Biochemist: How does a binder grip a surface where greasy strand residues lie among acidic and basic side chains, covering the former while satisfying the latter? The target is a DUF2187 domain-containing protein from Lacticaseibacillus.

Target sequence: MAKITVQPGDVLTAKVHEDMKKQFKGKVMKNYEHAAMLEITEFDAATDGPNIPELNGRIVVSLKNVRAVNGKRVAKGDEVVPVPTEEPETPMRKRA

Starting design, a 63-residue helical minibinder: MEEESIRKDAEELLKDFEEQRKELIKGWEKDPSSASEKQREREERKLFRWFARAIAALLEALQ

This is the structural model for those sequences.
Amino acid sequence: MAKITVQPGDVLTAKVHEDMKKQFKGKVMKNYEHAAMLEITEFDAATDGPNIPELNGRIVVSLKNVRAVNGKRVAKGDEVVPVPTEEPETPMRKRA
Amino acid sequence: MEEESIRKDAEELLKDFEEQRKELIKGWEKDPSSASEKQREREERKLFRWFARAIAALLEALQ
Repeated sequence: MAKITVQPGDVLTAKVHEDMKKQFKGKVMKNYEHAAMLEITEFDAATDGPNIPELNGRIVVSLKNVRAVNGKRVAKGDEVVPVPTEEPETPMRKRA
Repeated sequence: MEEESIRKDAEELLKDFEEQRKELIKGWEKDPSSASEKQREREERKLFRWFARAIAALLEALQ
């Protein structure tokens, strides 16, 4: 059992009960405590393509419905949680 | 514990919905010819539907 963190910018693979028939990928726009708002980036075009305009390309999914985070599969028993906001690191380095 | 954090999520989601609606209105005010009255109604309806589905996703977390 592990806790898998998610944060804005992560790419999630999700399967939901209603709005999309197939598994899809989306980039996290915003975390909630129990869900994430995703910008849909990959989906089954033949099956779910018509749904994308109706969703305006955005969908909120329960974190319980996340199957992978950045390509790393979520195992049964793992928990997907939002990353706590902002941990200070060293001051930003001048060069990137 | 879960109920309170779900309620907090719902309140935050409502704020996000309101912000998205404001952005739609602002865009129409900036360029009134960009969308007809019918198109504006459709976009608002889609946003309400998005919000309703988002609430449903939060309720799944109670399961």

Structural biologist: Every structure and binding verdict here comes from computation, not from experimental measurement. Each round is compared with the parent sequence, the best design so far.

Biochemist: What happens with E12L, R42K and K46M together in the binder?

Structural biologist: Predicted affinity falls. L12, in the first helix, loses the salt bridge to target K30. In the second helix, K42 loses the bridge to target E54, and M46 only grazes target P53 and E54. Any of these losses could be responsible.

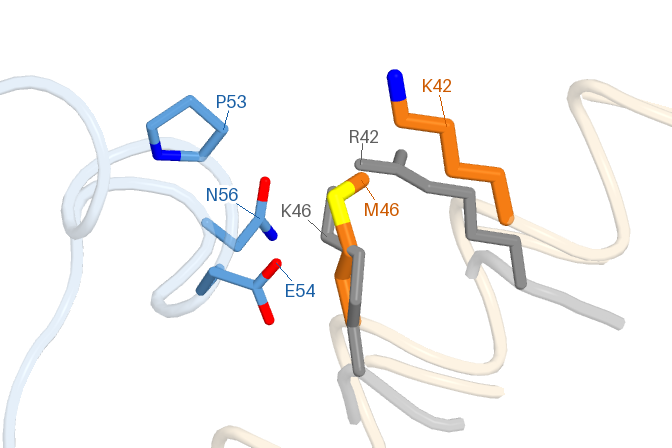
K46M and R42K near target P53, E54 and N56, with old side chains gray, new ones orange and target residues blue. Only one of the repeated predictions is pictured each time, with dashes for its possible hydrogen bonds; some don't hold up in repeat predictions, and the text doesn't count them.

Biochemist: And K46L alone?

Structural biologist: It is predicted to be neutral, so the parent sequence stays. Lysine hydrogen-bonds to the target's P53 backbone and lies against E54. Leucine keeps only the packing, while binder W50 gains contacts with target L55 and the R58 backbone, which may compensate.

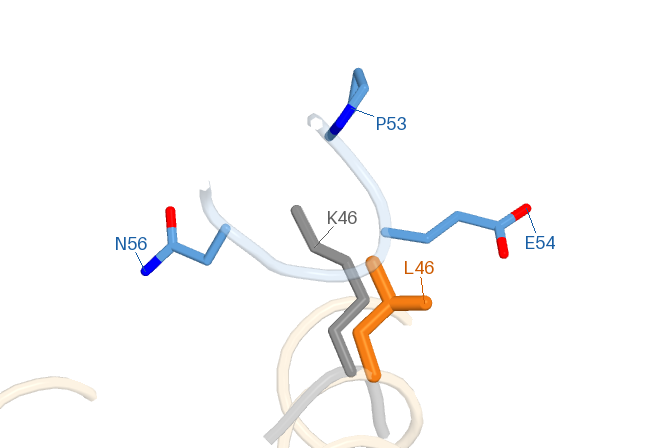
K46L beside target P53, E54 and N56.

Biochemist: What about an aromatic ring, K46Y?

Structural biologist: Predicted affinity is about unchanged, and lysine stays. Tyrosine also rests on target E54, with the same gains at binder W50. A positive charge seems dispensable here.

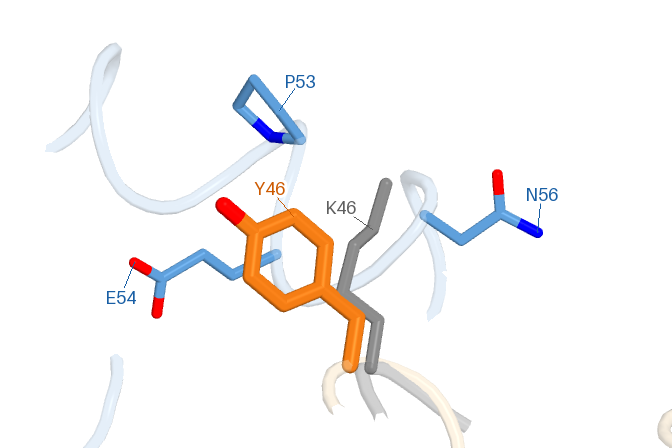
K46Y beside target P53, E54 and N56.

Biochemist: How does the binder's K30R fare?

Structural biologist: This swap is predicted to be neutral and is not kept. Neither side chain, in the first helix, steadily touches the target. Binder R49 loses its bridge to target E54, and binder E60 its hydrogen bond to target H17, at no evident cost.

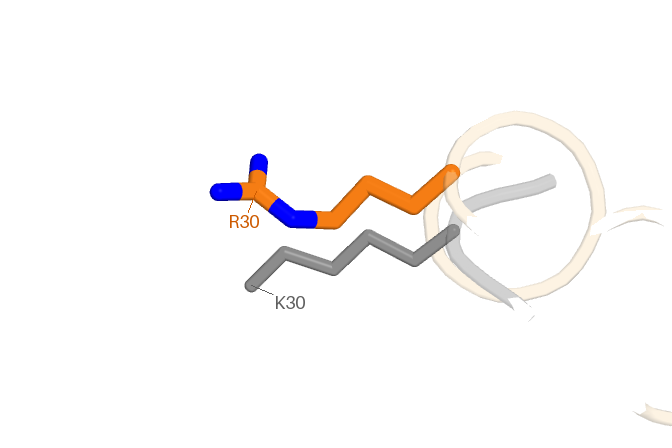
K30R, with no target residue close enough to draw.

Biochemist: What does D9S do in the first helix?

Structural biologist: The variant is expected to be a weaker binder. Aspartate packs against target Y32 and E33 and hydrogen-bonds to the backbone of E33 and H34. Serine retains just the E33 bond, probably being too short to engage the rest of that loop.

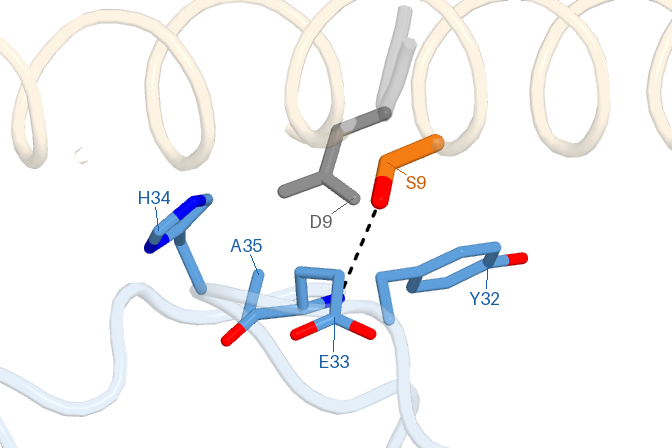
D9S facing target Y32, E33, H34 and A35.

Biochemist: And something larger, D9W?

Structural biologist: Predicted affinity falls sharply, and no reliable bound arrangement emerges. Tryptophan presumably crowds the loop, and it lacks a carboxylate to accept backbone hydrogen bonds.

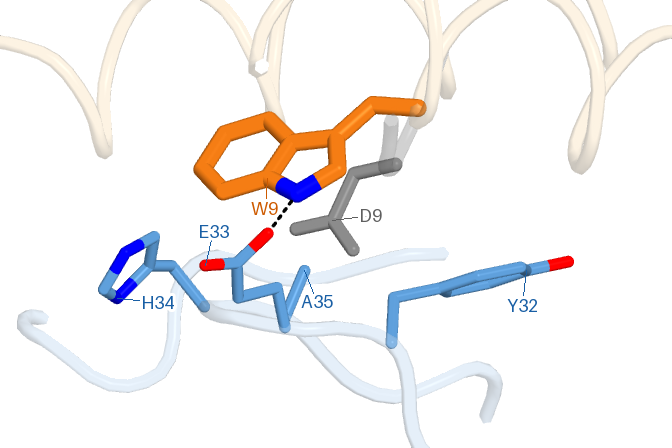
D9W with target Y32, E33, H34 and A35.

Biochemist: What about combining E2V, A57F and E60R?

Structural biologist: The set is predicted to be strongly deleterious. In the parent sequence, E2 brushes target H34, A57 sits on target V60 and V61, and E60 hydrogen-bonds to target H17 and N65. The variant cannot be placed with confidence. Added bulk or the reversed charge could be at fault, but the swaps cannot be separated.

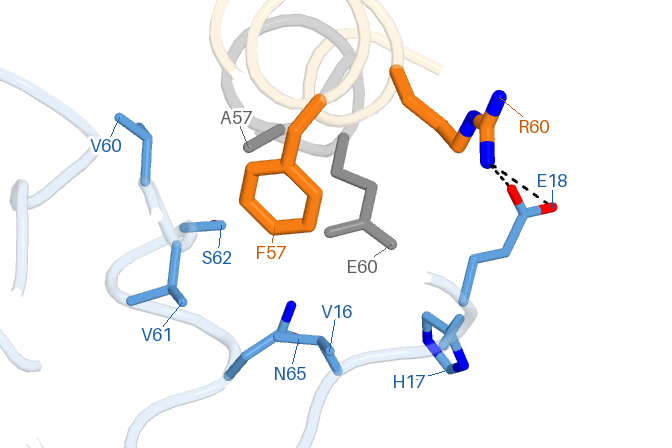
A57F and E60R near target V16, H17, E18, V60, V61, S62 and N65.

Biochemist: How about M1S, at the binder's N-terminus?

Structural biologist: Predicted affinity rises, and this becomes the parent sequence. Neither residue has a steady target contact, and binder R49 loses its bridge to target E54, so the contacts do not explain the gain.

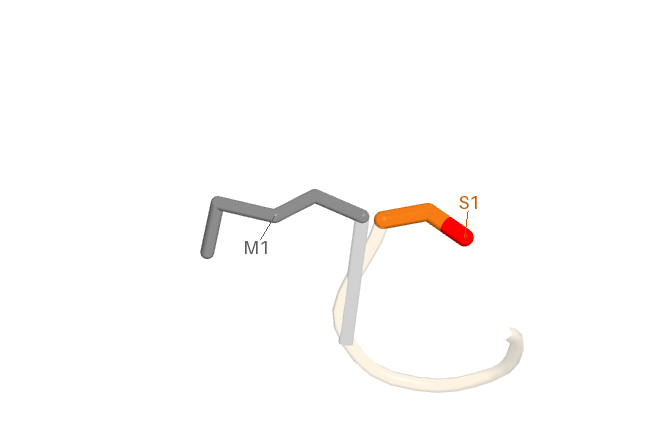
M1S, with no target residue close enough to draw.

Biochemist: What comes of A57M in the second helix?

Structural biologist: A weaker binder is expected. Methionine trades target V60 for V16 and S62 while keeping V61, and binder E60 loses its hydrogen bond to target N65. Although the R49 bridge returns, the long side chain may fit this spot poorly.

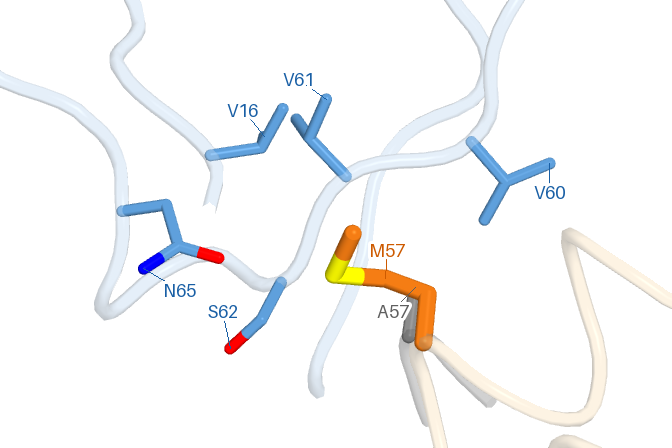
A57M among target V16, V60, V61, S62 and N65.

Biochemist: And K46T?

Structural biologist: It is predicted to be deleterious. Threonine hardly reaches target P53 or E54, whereas lysine, leucine and tyrosine all pack on E54. That suggests length matters here, though threonine's poor helix propensity could contribute.

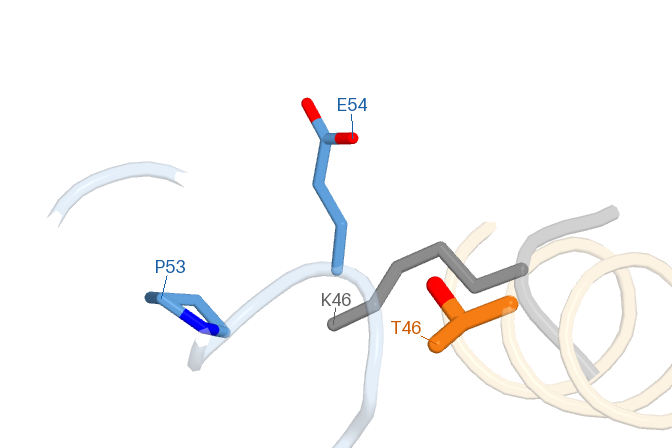
K46T opposite target P53 and E54.

Biochemist: What does D16Y do in the first helix?

Structural biologist: The design is expected to be a stronger binder, and Y16 joins the parent sequence. Aspartate forms a salt bridge with target K30 and a hydrogen bond with Y32. Tyrosine instead packs on target M37 and hydrogen-bonds to R58, which binder W50 now also leans on. A ring with a polar tip plausibly suits this mixed patch, even though binder E12 also loses its bridge to target K30.

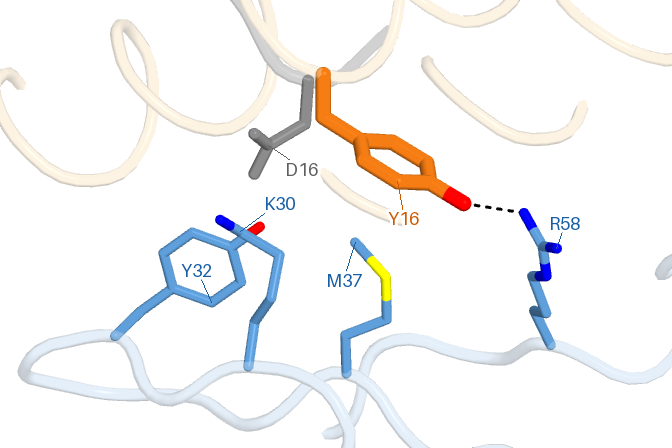
D16Y among target K30, Y32, M37 and R58.

Biochemist: What about E12S, K46R and A54Q together?

Structural biologist: Predicted affinity falls steeply. S12 still touches target Y32, but R46 scarcely meets P53 or E54. Q54 keeps alanine's contact with target V60 and adds a hydrogen bond to its backbone, while binder W50 loses V60. This round alone cannot assign blame.

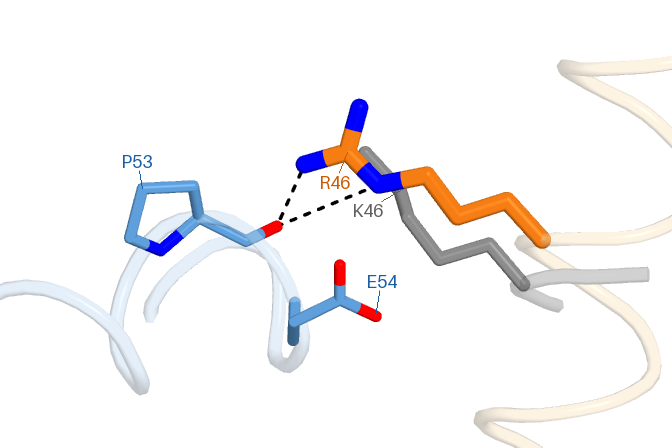
K46R opposite target P53 and E54.

Biochemist: And A54Q by itself?

Structural biologist: It is predicted to be strongly deleterious, so it could account for the previous drop. The new backbone bond forms again, but binder W50 loses target V60, binder K46 stops packing on target E54, and binder R53 on target D19. Glutamine probably acts as a wedge where alanine lets the helix lie close.

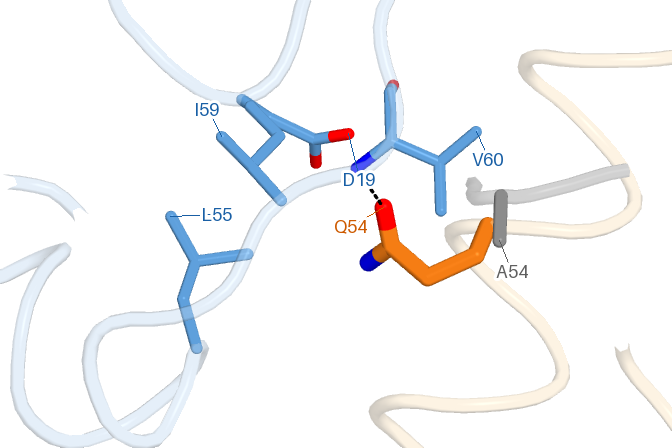
A54Q near target D19, L55, I59 and V60.

Biochemist: How does E60A turn out?

Structural biologist: Predicted affinity falls. In this parent sequence, glutamate touches target S62 and hydrogen-bonds to N65. Alanine does neither, and binder A57 loses target V61, so this polar contact may steady the end of the helix.

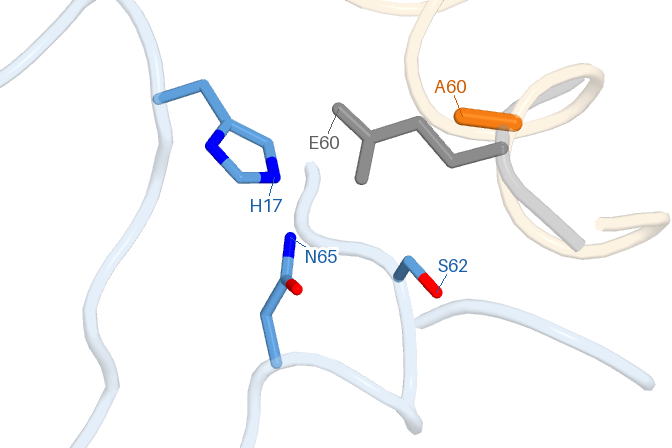
E60A near target H17, S62 and N65.

Biochemist: What about Y16E?

Structural biologist: This variant is expected to be a weaker binder. Glutamate still touches target M37 but loses the hydrogen bond to R58, despite their opposite charges. Binder W50 also loses target L55 and R58. With both acids trailing tyrosine, the ring seems more useful than a negative charge.

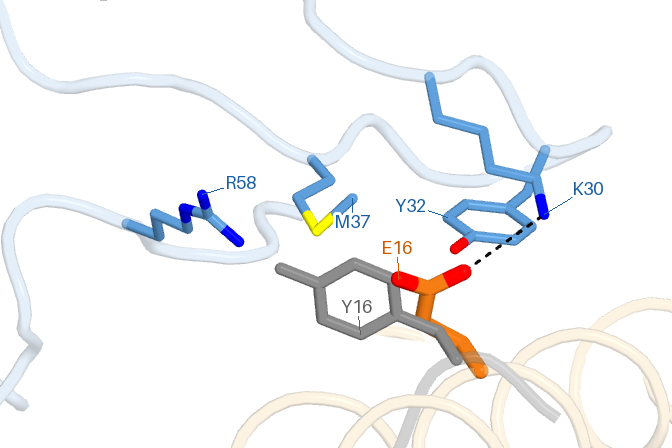
Y16E among target K30, Y32, M37 and R58.

Biochemist: And S5A, K46R and A57V together?

Structural biologist: The combination is predicted to be beneficial, and all three are kept. A5 still touches target E33 but gives up the hydrogen bond to H34, which binder E2 now engages. R46 exchanges the P53 backbone bond for a salt bridge with target E54. V57 holds target V60 and V61 and adds S62, perhaps a snugger fit than methionine's. Binder E12 regains target K30, while D9 loses its H34 backbone bond. No single swap can take the credit.

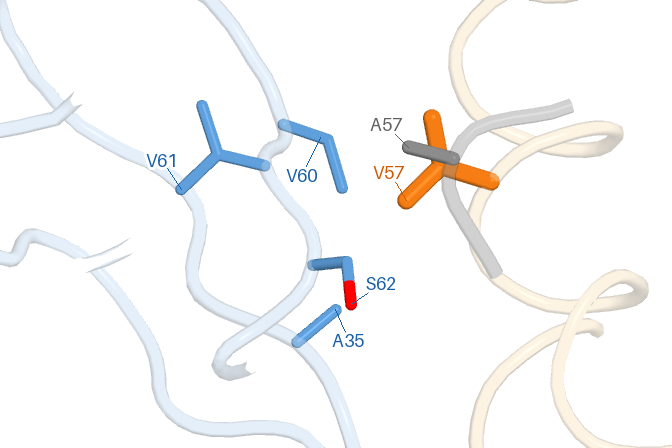
A57V beside target A35, V60, V61 and S62.

Biochemist: Which design is best overall?

Structural biologist: That one, carrying M1S, S5A, D16Y, K46R and A57V. Its predicted affinity is far above the starting design's, and its interface is confidently modelled.

Final sequence: SEEEAIRKDAEELLKYFEEQRKELIKGWEKDPSSASEKQREREERRLFRWFARAIAVLLEALQ

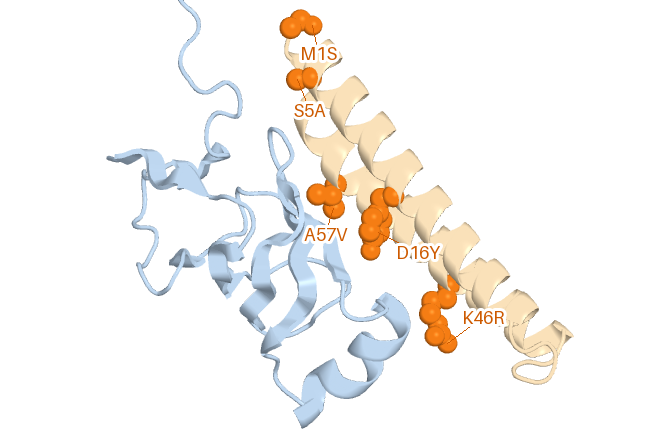
The final complex, with the target pale blue, the binder pale orange and side chains that differ from the start as orange spheres.

Biochemist: So what does this target want from a binder?

Structural biologist: The predictions favor a closely packed center with polar edges. Binder W50, never swapped, covers target M37, L55, R58 and V60. Around it they favor tyrosine at 16, reaching target M37 and R58, and alanine at 54, against target V60. Position 57 suits a compact hydrophobic residue, with valine supported only in combination.

At the edges, they favor aspartate at 9 for the target's Y32–H34 loop, glutamate at 60, and a side chain at 46 long enough to lie against target E54. Serine at 1 is favored for unclear reasons. They argue against glutamine at 54, methionine at 57, acids at 16, threonine at 46, alanine at 60, and either serine or tryptophan at 9.